The starting design is a 64-residue minibinder with three helices, modelled against a PIN domain-containing protein from the Parcubacteria group. The structures and binding effects described here all come from computation rather than measurement.

Target sequence: MSYLLDSNILIDFLNGHKETYAWVADQRKAGSILKISFVSRIEVLSLSELKDSQIKQIEDFLNTFDMNPFVSLDILGTAAALRRKKLLTLGDATIAATAIVGRMTLVTNDKKMLKVAKELVPVLSV

Starting binder: ESPAEKFIKMAKEYGIDVEEAREMLKEMEKIIKEVGDPSDYGFFPAFFRLAKLAAKKEKEEEKQ

A model of the two together, with the target as the first chain:
């Protein structure tokens, strides 16, 4: 199983949300592939609480997820199509497009993302 | 170096009380044990909480 984790799942994990923590641990035990978009890497590293001295620890965390650093033309085109609908931010559209093109299950607790993406790709909330 | 040892070392570097840090670590270790996660990945929430505590204490000191 391949899962693409939205930024809010990563942040909930870091904040110690027990259900999110347990879900991630269970998927790692099951051998599931846990992926993130480059957008989520930027968003988590952009948290205003982080000092430069703390960035290393958060980078180590993010590096435990699989992330393709290159973005295909299909992802860009799909994100642009989603943006034309004016329902998602650029970041959310890019994350959803990554899941759609990659045929991954999108994992998010954001109600707007769940509503918009469920018509296009399997979605899961934790 | 274990994740627990690294956590305490970092707490000292941030000027956080060691006993407070041990309580945070103890809480995280309970969750890891309940979930049964054998990996070092389970300690990242503790590190994130530590960073937030350090930032909060710095803001309080700036008001002095």
């Amino acid at each position: 199983m391949s899962y693409l984790l939205d930024s809010n799942i990563l942040i909930d994990f870091l904040n110690g949300h027990k259900e999110t923590y347990a879900w991630v641990a269970d998927q790692r035990k099951a051998g599931s592939i846990l992926k993130i978009s480059f957008v989520s890497r930027i968003e988590v590293l952009s948290l205003s609480e982080l000092k430069d001295s703390q960035i290393k620890q958060i980078e180590d965390f993010l590096n435990t997820f699989d992330m393709n650093p290159f973005v295909s033309l299909d992802i860009l085109g799909t994100a642009a199509a989603l943006r034309r609908k004016k329902l998602l931010t650029l970041g959310d559209a890019t994350i959803a497009a990554t899941a759609i093109v990659g045929r991954m299950t999108l994992v998010t607790n954001d109600k707007k993302m769940l509503k918009v993406a469920k018509e296009l790709v399997p979605v899961l909330s934790v | 170096e274990s994740p627990a040892e690294k956590f305490i070392k970092m707490a000292k570097e941030y000027g956080i009380d060691v006993e407070e840090a041990r309580e945070m670590l103890k809480e995280m270790e309970k969750i890891i044990k309940e979930v049964g996660d054998p990996s070092d990945y389970g300690f990242f929430p503790a590190f994130f909480r530590l960073a937030k505590l350090a930032a909060k204490k710095e803001k309080e000191e700036e008001k002095q």

The binder's third helix lays Phe44, Pro45 and Phe48 across a largely hydrophobic patch that includes target Phe13, Leu14, Leu47, Leu50 and Phe61. Its second helix rests against target Tyr21, the loop between these helices runs past target Ala25 and Arg28, and its first helix reaches target Gln54 and Gln57. Each variant mutates the parent, meaning the best binder so far, and is compared with it.

What happens when Phe47, in the third helix, is changed to Leu?

Result: The variant underperforms in silico and is set aside. Phe47 only grazes target Gln57, yet with Leu the binder cannot be placed reliably. So light a contact does not explain the loss, although the ring may help support the binder's own fold.

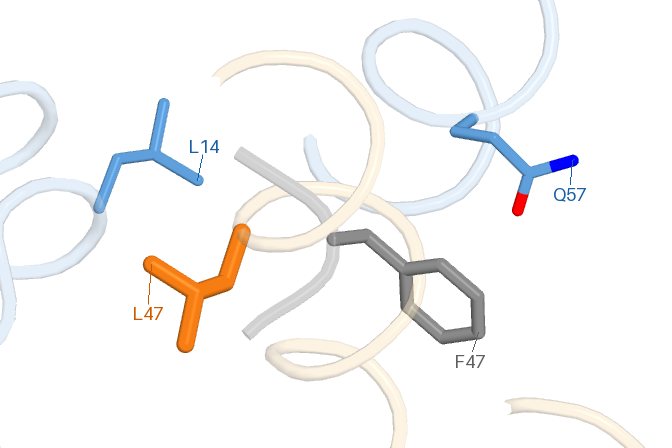
Phe47 to Leu, laid onto the parent's pose near target Leu14 and Gln57, with the old side chain gray, the new one orange and target residues blue. Each close-up shows one of several predicted models, with close polar atoms joined by dashes; the discussion ignores those that don't recur across predictions.

How does Gly42 to Val, early in the third helix, compare?

Result: Computed binding is about the same, and the parent stays. Val brushes target Tyr21 just as Gly does, while binder Met28 loses contact with that ring. A small branched side chain appears to fit without adding anything useful.

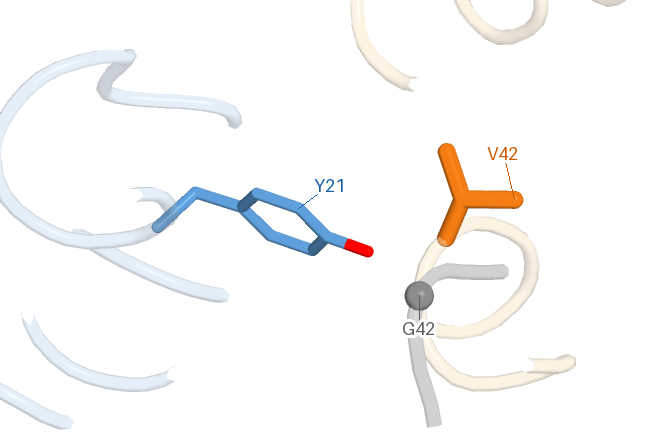
Gly42 to Val beside target Tyr21.

What does Phe44 to Met do in the third helix?

Result: The variant scores far above the parent and replaces it. Phe lies against target Asp60, Phe61 and Thr64, whereas Met keeps Phe61 and reaches target Leu14 and Gln57. Binder Tyr41 now meets target Asp60 and Phe61 in place of Arg28. A flexible hydrophobic chain probably follows this surface better than a rigid ring.

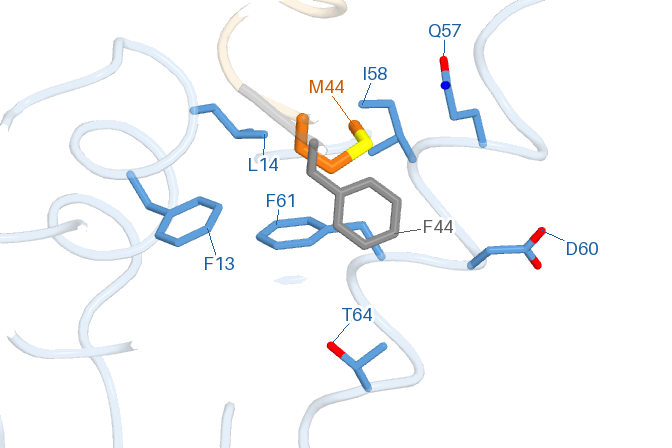
Phe44 to Met among target Leu14, Gln57, Asp60, Phe61 and Thr64.

One turn along the helix, what is the effect of Phe48 to Ala?

Result: Computed binding goes down sharply, so Phe stays. Its ring nestles among target Leu14, Asn15, Leu47 and Leu50, and without it no dependable binding position emerges. A methyl group presumably leaves this leucine-rich site unfilled.

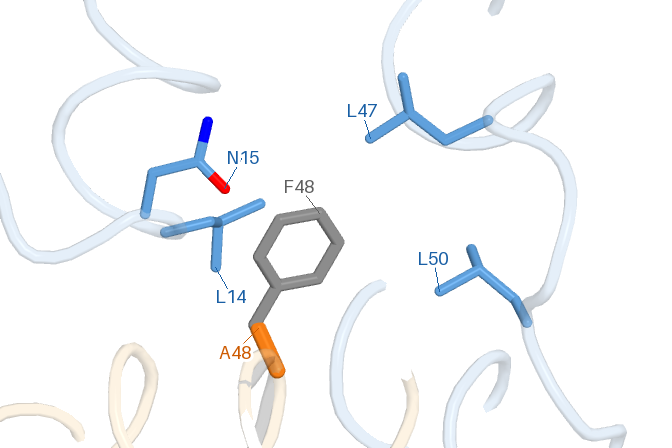
Phe48 to Ala with target Leu14, Asn15, Leu47 and Leu50.

How does Ile31 to Leu fare in the second helix?

Result: This variant is expected to be a stronger binder and becomes the parent. Ile touches target Tyr21, and Leu extends that contact to target Lys18. Moving the branch away from the backbone may let the side chain reach the lysine's hydrocarbon stem, and Leu also generally suits helices better.

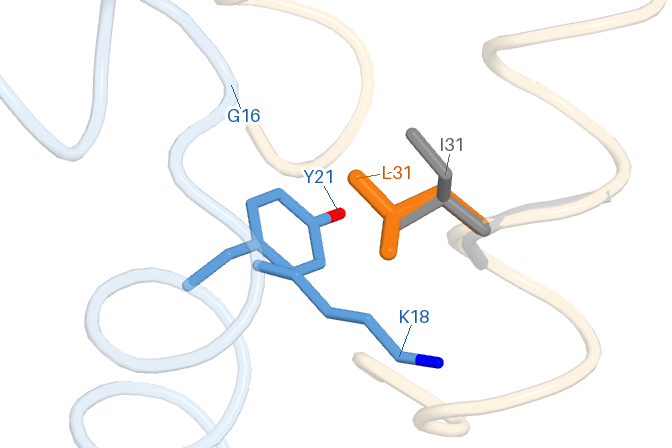
Ile31 to Leu near target Gly16, Lys18 and Tyr21.

What follows from combining Gly36 to Ala and Tyr41 to Phe in the loop with Lys52 to Ile in the third helix?

Result: The combination scores far below the parent and is dropped. In the parent, the Gly36 backbone hydrogen-bonds to target Lys29, and Tyr41 lies on target Asp60, Phe61 and Thr64. Binder Lys52 hydrogen-bonds to target Asn15, which an Ile side chain cannot do, and touches target Glu49. The variant's placement is uncertain, and no single mutation can be blamed.

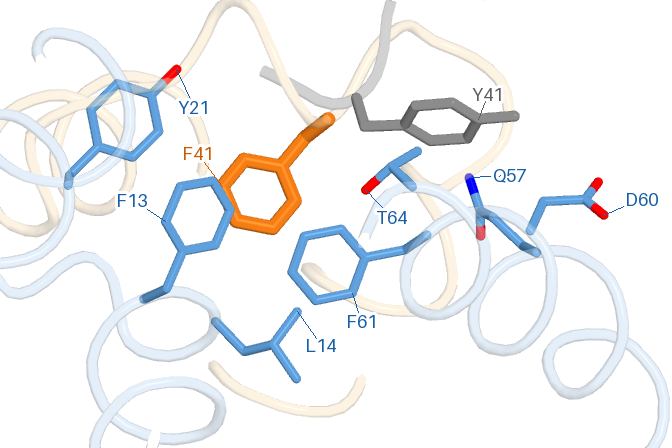
Tyr41 to Phe, laid onto the parent's pose near target Asp60, Phe61 and Thr64.

What about Tyr41 to Ile on its own?

Result: The variant performs about level with the parent in silico and is not kept. Ile retains target Phe61 and Thr64, trading Asp60 for Phe13 and Arg28. Binder Pro38 gains target Phe13 and Tyr21, but the backbone hydrogen bonds from binder Val35 and Gly36 to target Lys29 disappear. The gains and losses seem to cancel.

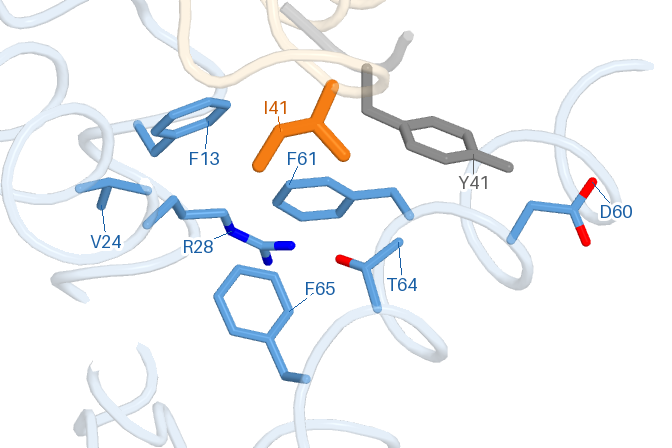
Tyr41 to Ile among target Phe13, Arg28, Asp60, Phe61 and Thr64.

How does the third helix respond to Phe48 to Arg?

Result: The variant is expected to be a much weaker binder, and Phe is retained. Arg touches target Leu14 and hydrogen-bonds to target Asn15, but gives up target Leu47 and Leu50. Together with the Ala variant, this suggests that the site needs hydrophobic bulk, which a long charged chain supplies poorly.

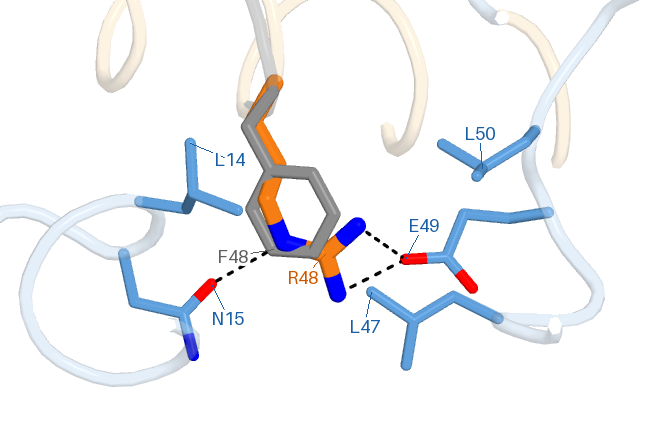
Phe48 to Arg with target Leu14, Asn15, Leu47 and Leu50.

What happens with one mutation in each helix: Tyr14 to Glu, Glu34 to Thr and Met44 to Asn?

Result: Computed binding falls steeply, leaving the parent in place. Binder Tyr14 normally leans on target Lys51 and Gln54 and hydrogen-bonds to target Ser53 and Gln54, while binder Glu34 forms a salt bridge with target Lys18. Asn44 puts a short polar group where Met meets target Leu14, Gln57 and Phe61. The variant has no trustworthy placement, and any of these mutations could contribute.

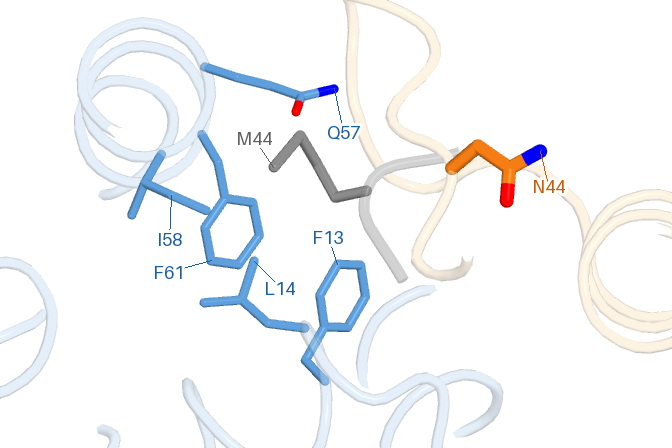
Met44 to Asn near target Leu14, Gln57 and Phe61.

How do Met10 to Leu in the first helix, Tyr41 to Ile and Gly42 to Ala perform together?

Result: They outperform the parent in silico, and all three carry forward. Met10 skims target Gln54 and Gln57, while Leu has no consistent target contact. Ile41 again swaps target Asp60 for Phe13, with the same new Pro38 contacts and lost bonds to target Lys29. Ala42 keeps the backbone hydrogen bond that Gly makes to target Tyr21 in this parent.

Since Ile41 alone makes little difference, the other mutations probably matter, separately or in combination with it. Ala might steady the helix, but its contribution is not isolated.

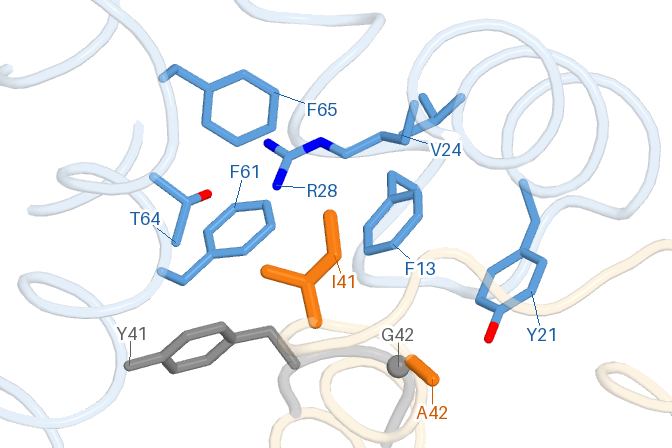
Tyr41 to Ile and Gly42 to Ala near target Phe13, Tyr21, Phe61 and Thr64.

Back in the second helix, what does Leu31 to Met do?

Result: Computed binding goes up, making this the new parent. Met keeps target Lys18 and Tyr21 and adds target Gly16, whose lack of a side chain may welcome a slender neighbour. The gain comes despite some lost contacts, including the salt bridge from binder Glu34 to target Lys18.

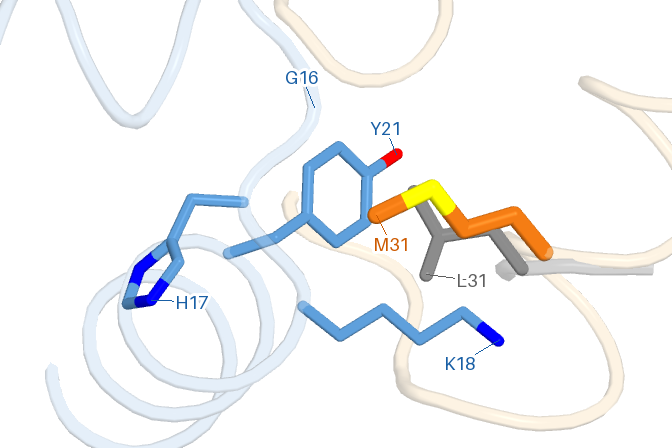
Leu31 to Met with target Gly16, Lys18 and Tyr21.

What is the effect of Lys6 to Arg in the first helix?

Result: Predicted binding is essentially unchanged, so Lys stays. Both side chains are long and positively charged, and both make only glancing contact with target Gln57.

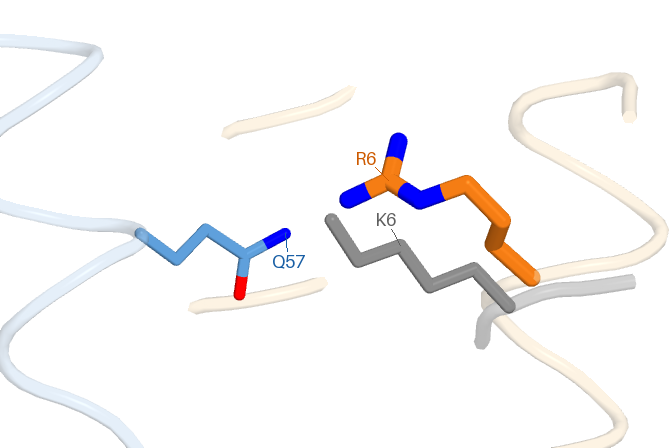
Lys6 to Arg beside target Gln57.

How does Met31 to Phe compare?

Result: It underperforms badly in silico and is discarded. Met lies against target Gly16, Lys18 and Tyr21, but with Phe the binder's position becomes uncertain. The progression from Ile through Leu to Met suggests a site that rewards reach and flexibility, where a broad ring may not fit.

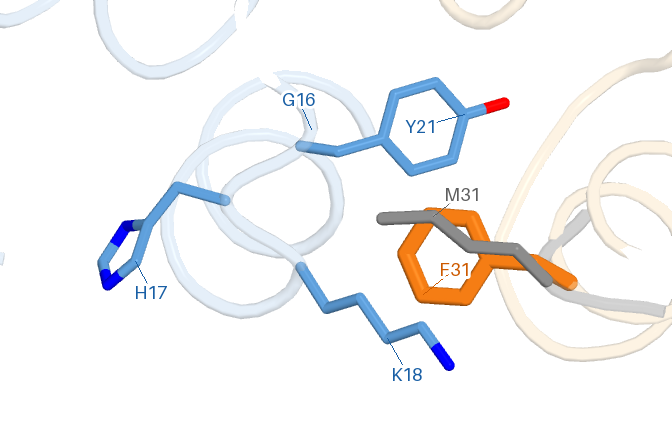
Met31 to Phe near target Gly16, Lys18 and Tyr21.

What comes of Tyr14 to Glu and Met31 to Ala, along with Asp40 to Asn in the loop?

Result: A much weaker binder is expected, and none of the mutations is kept. They remove the Tyr ring at target Ser53 and Gln54, the Met chain at target Gly16, Lys18 and Tyr21, and the charge that pairs binder Asp40 with target Arg28. The complex cannot be modelled with confidence. Glu14 appears in two poorly scoring combinations but never alone, so its own effect remains unknown.

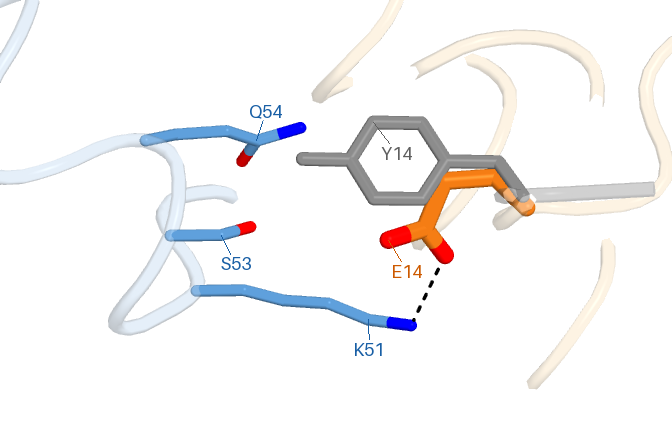
Tyr14 to Glu near target Lys51, Ser53 and Gln54.

What does Glu13 to Gln do in the first helix?

Result: The variant scores about level with the parent, which stays. Neither residue keeps contact with the target, so this charge appears to matter little to the interface.

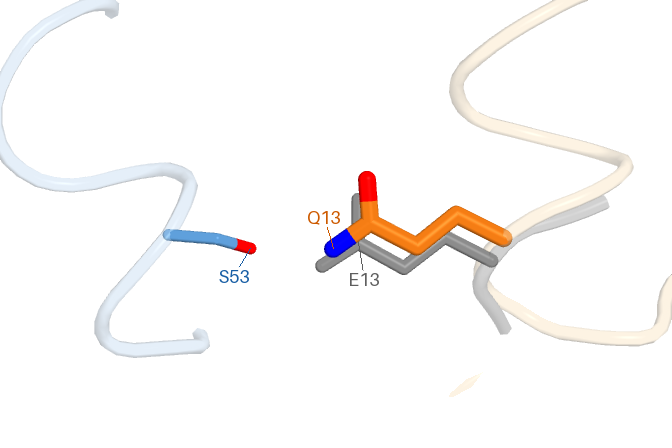
Glu13 to Gln near target Ser53.

How does Asp40 to Leu fare in the loop?

Result: Computed binding drops heavily, so Asp remains. Its salt bridge to target Arg28 is lost, and Leu finds no lasting contact in exchange. Binder Glu34 regains its salt bridge to target Lys18, apparently without compensating. The charge pair likely helps hold the loop against the target, though Asp may also support the loop's shape.

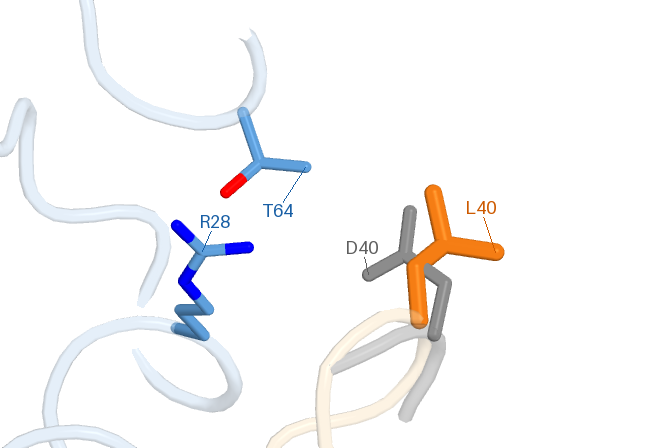
Asp40 to Leu beside target Arg28 and Thr64.

What about Ala51 to Gly in the third helix?

Result: Computed binding hardly moves, and Ala stays. Ala rests on target Gln54, while Gly only skims target Glu49, Lys51 and Gln54. Binder Tyr14 loses its hydrogen bond to target Gln54, but binder Pro45 and Ala54 pick up target Leu14 and Lys51, respectively. The methyl group seems dispensable.

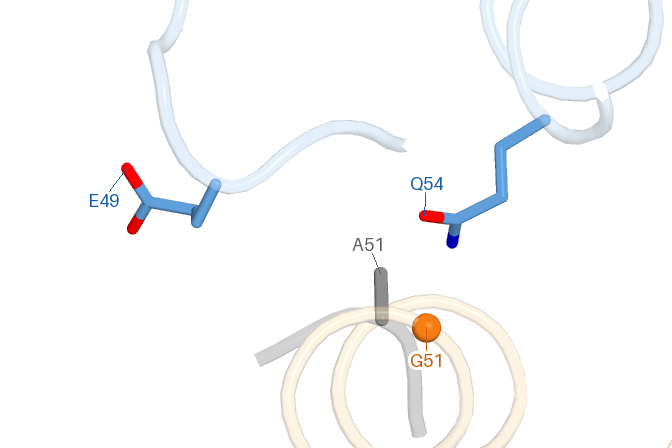
Ala51 to Gly near target Glu49 and Gln54.

What happens when Ala42 is changed to Tyr?

Result: The variant scores below the parent and is not adopted. Tyr preserves the backbone hydrogen bond to target Tyr21 and adds contact with target Phe13, Tyr21 and Ala25. However, binder Met31 loses target Lys18, and binder Val35 shifts from target Lys18 and Ala22 toward Tyr21, Ala25 and Lys29. Since Gly, Val and Ala are all tolerated, the large ring probably displaces the second helix.

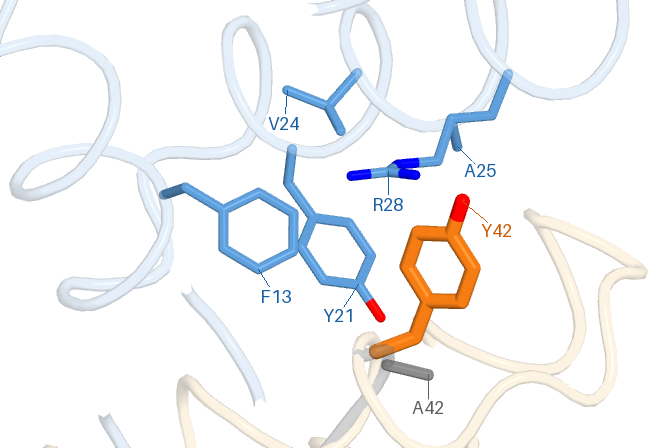
Ala42 to Tyr among target Phe13, Tyr21 and Ala25.

The best design overall carries Met10 to Leu, Ile31 to Met, Tyr41 to Ile, Gly42 to Ala and Phe44 to Met. It far outperforms the starting design in silico, and its interface is predicted with confidence.

Final binder: ESPAEKFIKLAKEYGIDVEEAREMLKEMEKMIKEVGDPSDIAFMPAFFRLAKLAAKKEKEEEKQ

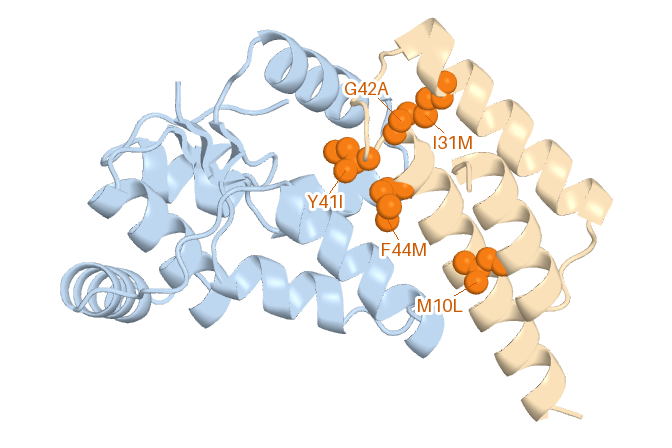
The whole final complex, with the target pale blue, the binder pale orange and the side chains that differ from the start as orange spheres.

For this target, the predictions favor a hydrophobic ring at binder position 48, against target Leu14, Leu47 and Leu50. They favor flexible Met at position 44, between target Leu14 and Phe61, and at position 31, along target Gly16, Lys18 and Tyr21. Binder Asp40 supplies the negative charge opposite target Arg28. Position 41 accepts Tyr or Ile, position 42 suits a small residue, and Phe is preferred to Leu at 47. Binder Tyr14 and Lys52 make hydrogen bonds that seem prudent to keep, though neither is tested alone.

The predictions argue against rings at binder positions 31, 42 and 44, a small or charged side chain at 48, and a hydrophobic replacement for Asp40.